The target is a PepSY domain-containing protein from Paracoccaceae, and the sequence may cover just one domain: MKLRYIFPVALALSAGPALAERTPPAQALPLSEIVAGLEDRYDIHFIDEIEWDDDGYWEVELFTRDGAKVEIKVDPVTGKLHH

Its binding site includes one face of a helix and a neighbouring strand. The binder is a 72-residue minibinder, starting as: EIRFEFDIAAGIIDLYALRGERPLVRFPLAALGERKGFSDIFAIAERVQQRVPDPERHPEEFSRLHLAELAQ

In silico complex, binder last:
């Protein structure tokens, strides 16, 4: 299984549906801060996937040290979990 | 524009540019040691990108700097 993370690349790009769904918005938090927040919430053994979802969220798959698989979406601007 | 892949079976982390097909940086999970977490991988990449703003044009310099800071 491969882990994937996407860094924000453009600060001023248009937020149109096709383009915004392919890169995080300019006002997004750094991915390091988003991941640090996950490390605070979960006792992470490892993260096996971070992908940019076309609907505008980071999609994260991680495993906790007690073996639970956690699949979540994270709002790139607020860092809050999205249901 | 960095994406991250982790091969659990091999214990290898690959960092890619968003649309890159070759890893910018490749290192074992063990390279994090006991003091670094997953957030540090991205914090280092963000700092290095300030020095190497277009990692795809200078992948060897990006990798060298990332690995050097990761080892600290």
């Amino acid at each position: 299984m491969k882990l994937r993370y996407i860094f924000p690349v453009a600060l001023a790009l248009s937020a149109g549906p096709a383009l915004a769904e392919r890169t995080p918005p300019a006002q997004a938090l750094p991915l390091s801060e988003i991941v640090a927040g996950l490390e605070d919430r979960y006792d992470i053994h490892f993260i096996d996937e971070i992908e940019w979802d076309d609907d505008g969220y980071w999609e994260v798959e991680l495993f906790t040290r007690d073996g639970a698989k956690v699949e979540i979406k994270v709002d790139p601007v607020t860092g809050k979990l999205h249901h | 524009e960095i994406r991250f892949e982790f091969d659990i079976a091999a214990g290898i982390i690959d960092l890619y540019a968003l649309r890159g097909e070759r890893p910018l940086v490749r290192f074992p999970l063990a390279a994090l040691g006991e003091r670094k977490g997953f957030s540090d991988i991205f914090a280092i990449a963000e700092r290095v990108q300030q020095r190497v703003p277009d990692p795809e044009r200078h992948p060897e310099e990006f990798s060298r700097l990332h690995l050097a800071e990761l080892a600290q």

All structures and effects here are computed rather than measured, with each effect reflecting how a model rates the predicted interface.

Initially, the binder's first strand pairs with the target's N-terminal segment, while its first helix lies against the target helix and reaches target Phe46 and Ile47. Each step modifies the working design, meaning the best so far, and is compared with it.

Step 1 combines E1I and E46V and is predicted to be strongly deleterious. Beforehand, binder Glu1 touches target Val9, and Glu46, in the binder's first helix, hydrogen-bonds to target Ser32 and the backbone of Leu31 and Ser32. A valine side chain cannot do that, but the variant has no reliable placement and neither substitution is isolated.

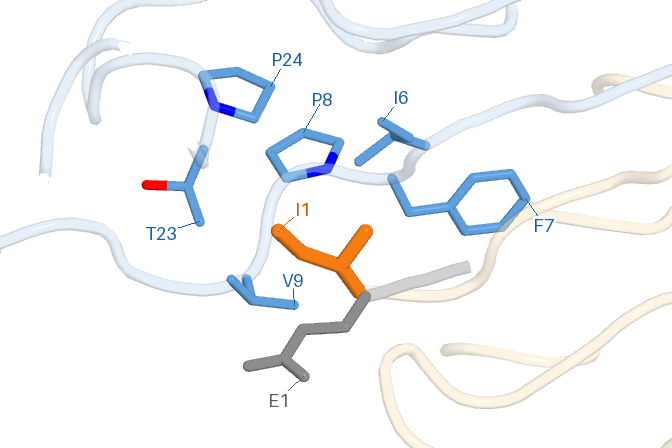
E1I, overlaid on the earlier pose near target Phe7 and Val9, with the old side chain gray, the new one orange and target residues blue. The close-ups each come from a single predicted structure, whose polar contacts are dashed; the text counts only contacts that most of the models share.

Step 2, R3I with F42N, comes out far behind in the prediction. Binder Arg3, in the first strand, sits near the like-charged target Arg4, while helix residue Phe42 rests against target Tyr5, Leu31, Ser32 and Val35. Putting a small polar group on that largely hydrophobic patch is a plausible cost, though the new binding mode is uncertain.

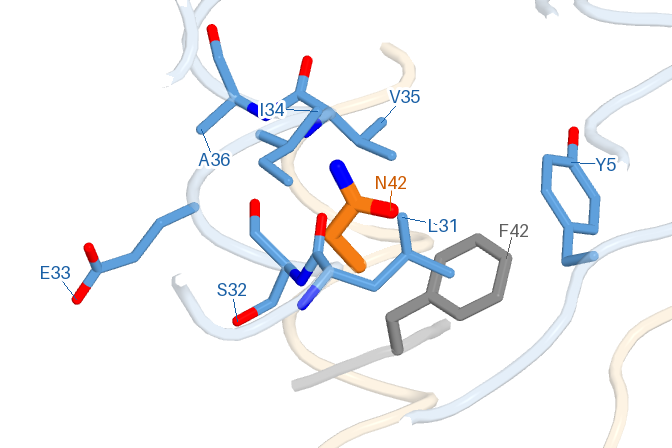
F42N, overlaid on the earlier pose beside target Tyr5, Leu31, Ser32 and Val35.

With I8R and E46K in step 3, predicted binding is much weaker. Binder loop residue Ile8 originally contacts target Met1 and Phe46. Arginine puts a charge there, and lysine at binder position 46 cannot accept hydrogen bonds as glutamate does. Either could matter, and the model settles on no clear arrangement.

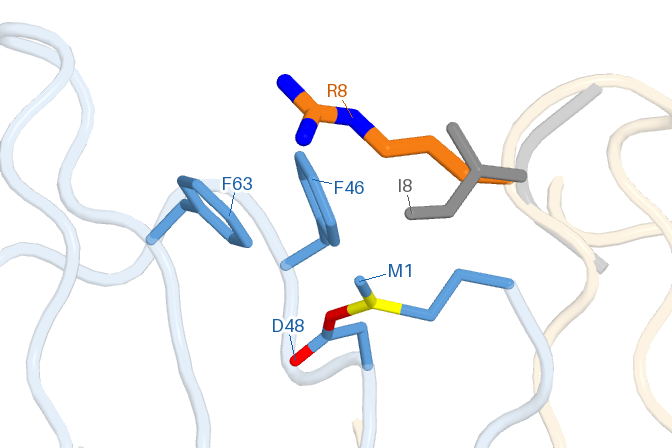
I8R, overlaid on the earlier pose near target Met1 and Phe46.

Step 4 makes S39T and A43L in the first helix and underperforms badly in silico. Binder Ser39 fits against target Val35 and Ala36 and hydrogen-bonds to Glu39, while binder Ala43 only grazes target Ser32. Added bulk may crowd the two helices, but there is no dependable pose to check.

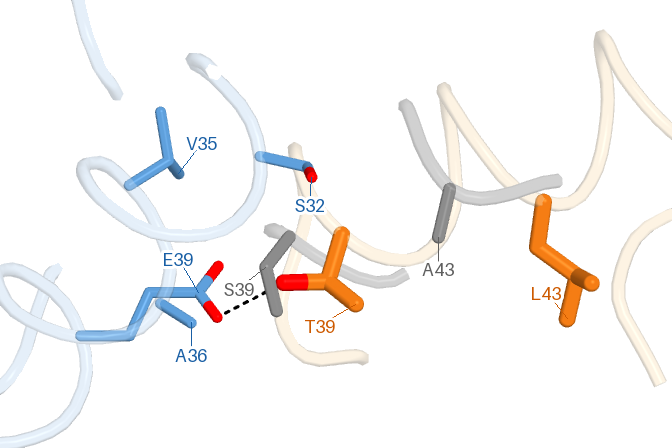
S39T and A43L beside target Ser32, Val35, Ala36 and Glu39.

Step 5, E1V with F6Y, is predicted to be beneficial. The binder shifts, and its position 1 leaves target Val9 for Pro24 and Trp58. Strand position 6 gives up target Leu3, keeps Phe46, and adds Ile47 and Asp48, pairing backbones with the latter. Binder Phe4 now also meets target Ile47, Asp48 and Glu49. Pairing with the target's strand instead of its N-terminal segment may explain the gain, though neither substitution can be credited alone. Both enter the working design.

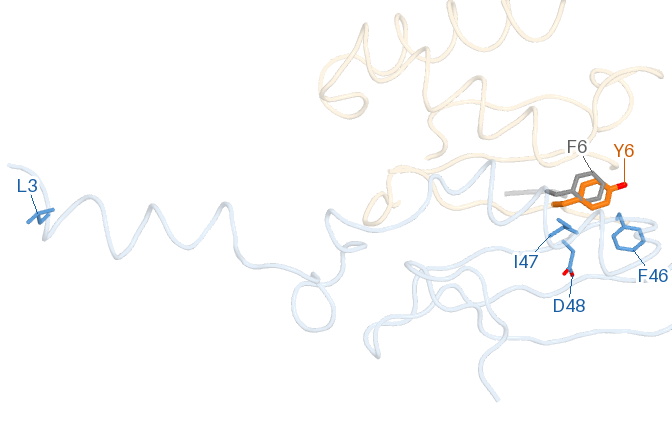
F6Y with target Leu3, Phe46, Ile47 and Asp48.

Step 6, F38Q in the first helix, comes out behind in the prediction. Like the phenylalanine, glutamine touches target Phe46 and Ile47, and it adds a hydrogen bond to the Ile47 backbone. Elsewhere, binder Leu18 loses target Trp52. The polar contact apparently does not make up for an aromatic ring on this hydrophobic surface.

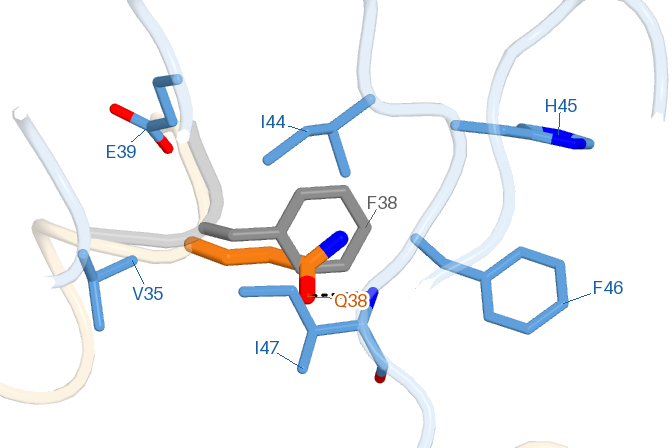
F38Q beside target Glu39, Phe46 and Ile47.

For Y6E plus E46H in step 7, predicted binding is weaker. Binder Glu6 keeps its backbone pairing with target Asp48 but loses Ile47. Binder His46 makes no lasting contact, whereas the glutamate touches target Pro30 and hydrogen-bonds to Leu31 and Ser32. That looks like the larger loss, although this step cannot separate the two.

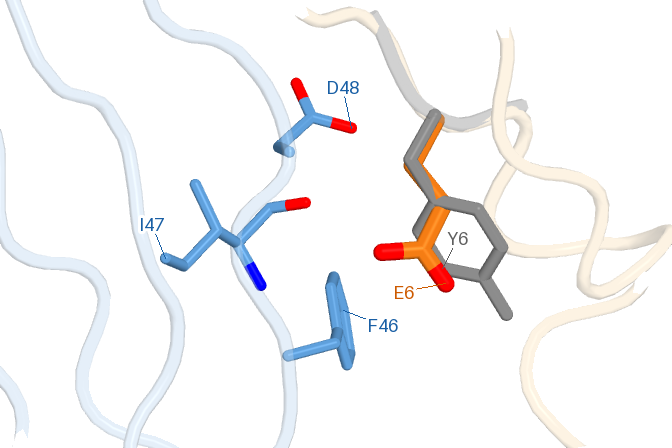
Y6E alongside target Phe46, Ile47 and Asp48.

Step 8, F38S, is predicted to be strongly deleterious. Serine retains the backbone hydrogen bond to target Glu39 and the contact with Ile47, but loses Phe46, and the binder moves. It is probably too small to cover the patch.

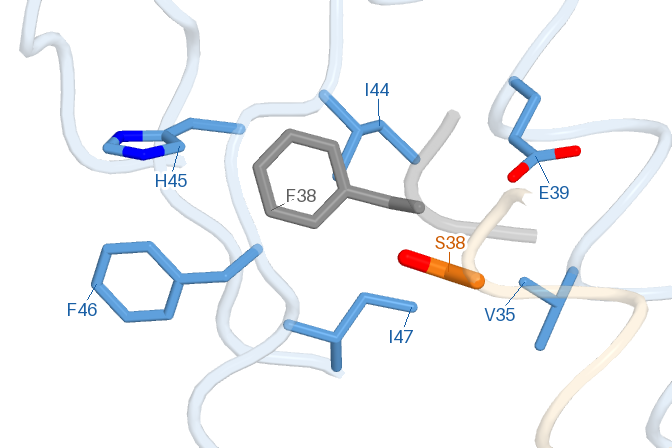
F38S near target Glu39, Phe46 and Ile47.

E46Y, in step 9, falls far behind in the prediction. Tyrosine keeps none of the glutamate's contacts with target Pro30, Leu31 and Ser32, and binder Ser39 loses its backbone hydrogen bond to target Glu39. Backbone NH groups at the start of a helix are good partners for a carboxylate, which likely explains why glutamate suits this spot.

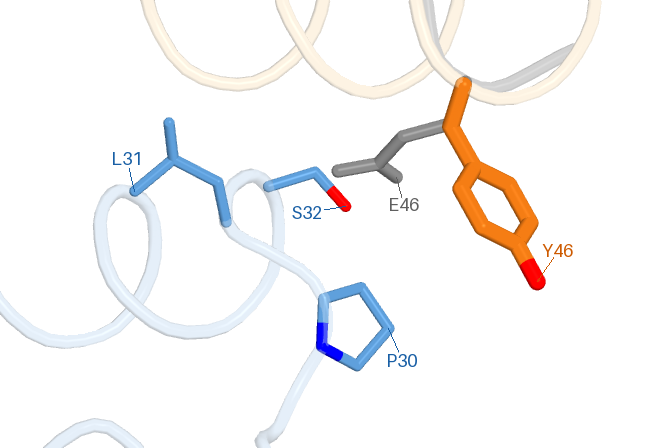
E46Y with target Pro30, Leu31 and Ser32.

Step 10 pairs R19Y with S39W, and predicted binding is much weaker. In the working design, binder loop residue Arg19 contacts target Arg22 and forms a salt bridge with Asp54, while binder Ser39 sits close against the target helix. Tryptophan may not fit there, but the variant cannot be placed with confidence.

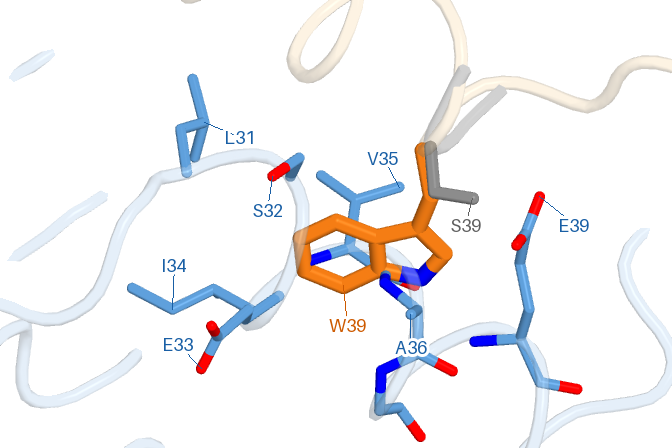
S39W, overlaid on the earlier pose by target Val35, Ala36 and Glu39.

Step 11, F38L, underperforms by a wide margin in silico. Leucine holds on to target Ile47 but loses Phe46, so hydrophobicity alone seems insufficient. Both replacements that lose target Phe46, serine and leucine, fare worse than glutamine, which keeps it.

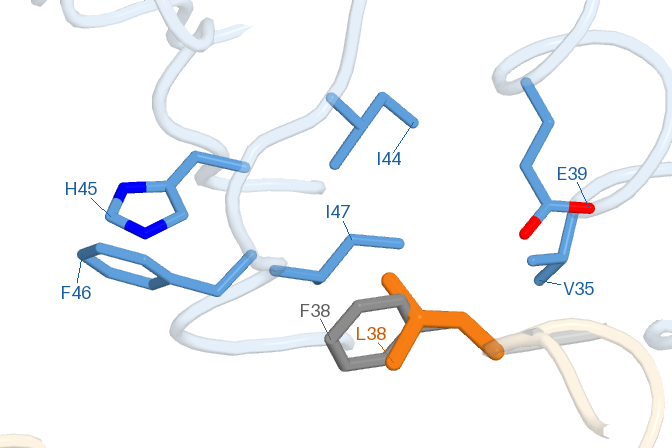
F38L next to target Glu39, Phe46 and Ile47.

Step 12 tests E46H alone, and it is predicted to be strongly deleterious. The contacts with target Pro30, Leu31 and Ser32 disappear again. This substitution is enough to account for the setback in step 7, so that result is no evidence against Y6E.

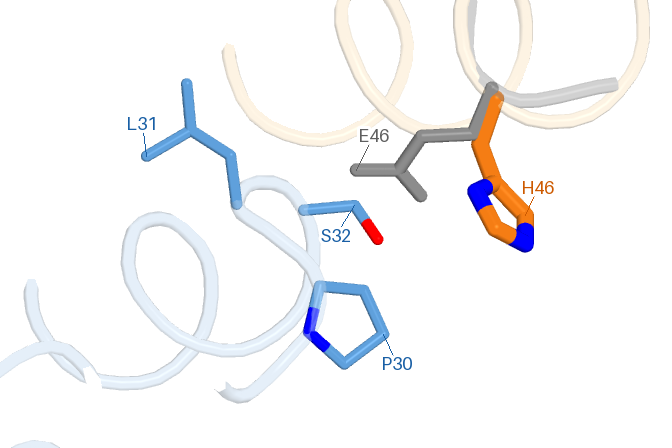
E46H near target Pro30, Leu31 and Ser32.

Step 13, F4L in the first strand, comes out far ahead in the prediction. Leucine keeps the contact with target Ile47 and the backbone pairing with Ile50, but sheds the ring's packing against Asp48, Glu49 and Ile50. Binder Val1 also loses target Pro24. These losses do not explain the gain, though a smaller side chain might let the strands settle together more easily. Leu4 joins the working design.

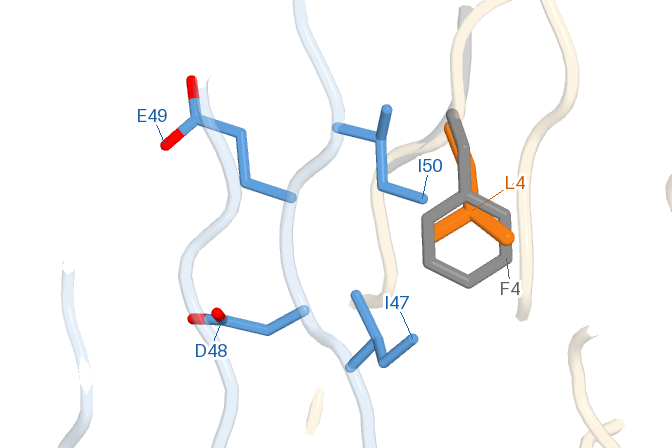
F4L beside target Ile47, Asp48, Glu49 and Ile50.

With Y6T in step 14, predicted binding is stronger. Threonine preserves the contacts with target Phe46 and Asp48, including the backbone pairing, and adds a hydrogen bond to the Ile47 backbone. That bond and threonine's preference for strands may both help. Thr6 is carried forward.

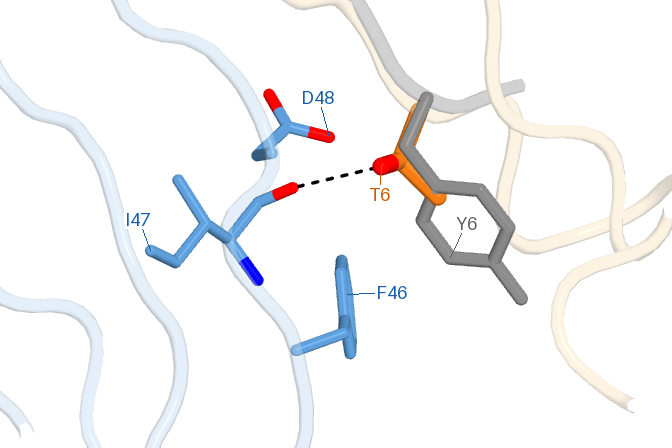
Y6T with target Phe46, Ile47 and Asp48.

Step 15, P28A in the binder's third strand, is predicted to be strongly deleterious. Pro28 has no persistent contact with the target, and the variant has no reliable pose, so contacts offer no explanation. An effect on the binder's own fold is possible.

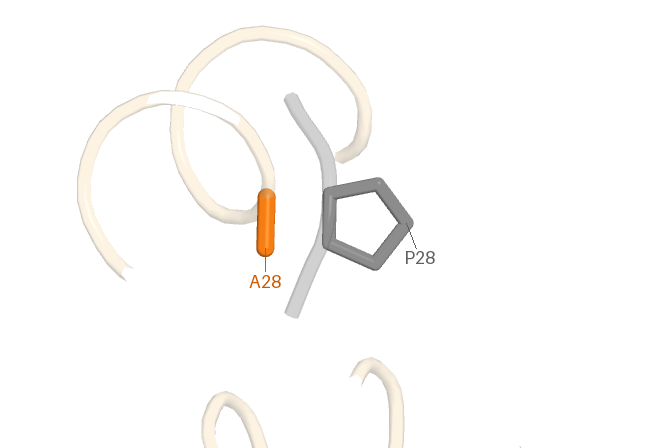
P28A, overlaid on the earlier pose, with no target residue close enough to draw.

Step 16, R19Y alone, is predicted to be neutral, and the working design keeps Arg19. Both residues hydrogen-bond to the backbone of target Arg22. Tyrosine also lies against that residue, and binder Val1 regains target Pro24, without clear benefit. This points to S39W as the likelier problem in step 10, although the background has since changed.

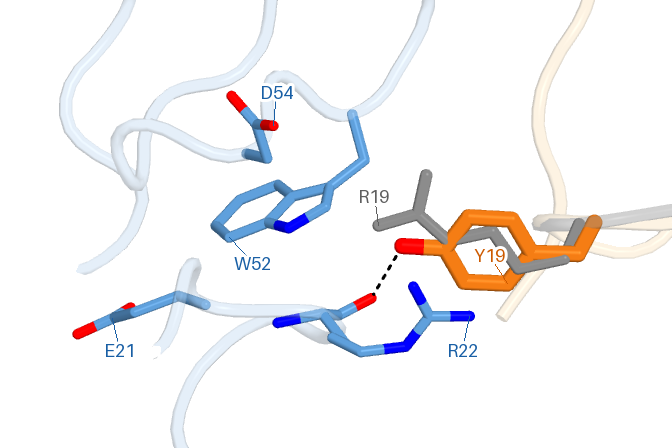
R19Y among target Glu21, Arg22, Trp52 and Asp54.

The best design carries E1V, F4L and F6T (by way of tyrosine) and comes out far ahead of the start, with a confidently predicted interface: VIRLETDIAAGIIDLYALRGERPLVRFPLAALGERKGFSDIFAIAERVQQRVPDPERHPEEFSRLHLAELAQ

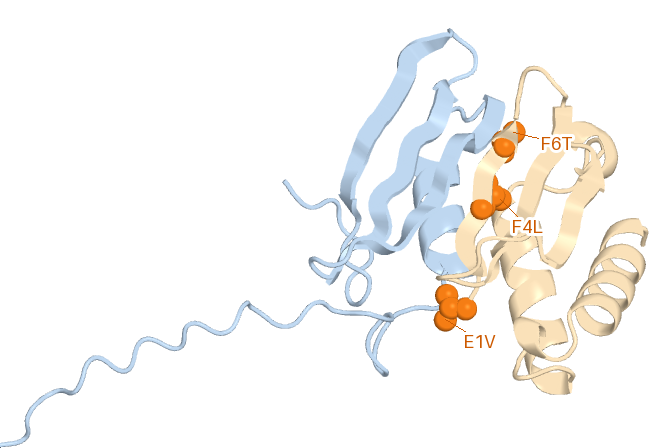
The final complex, with the target pale blue, the binder pale orange and side chains that differ from the start as orange spheres.

For this target, the predictions favor a binder strand that pairs with the backbone of target Asp48 and Ile50. On that strand, leucine is preferred to phenylalanine at position 4, and threonine to tyrosine at position 6. Val1 rests on target Trp58, though its own contribution is untested.

On the binder helix, they favor an aromatic Phe38 covering target Phe46 and Ile47, and the Glu46 carboxylate at the start of the target helix. A small Ser39 and a hydrophobic Phe42 also look worth keeping, with support only from paired substitutions. Binder position 19 tolerates arginine or tyrosine. The predictions argue against smaller or polar residues at 38, replacing Glu46, adding bulk between the helices, and changing Pro28 just because it lies outside the interface.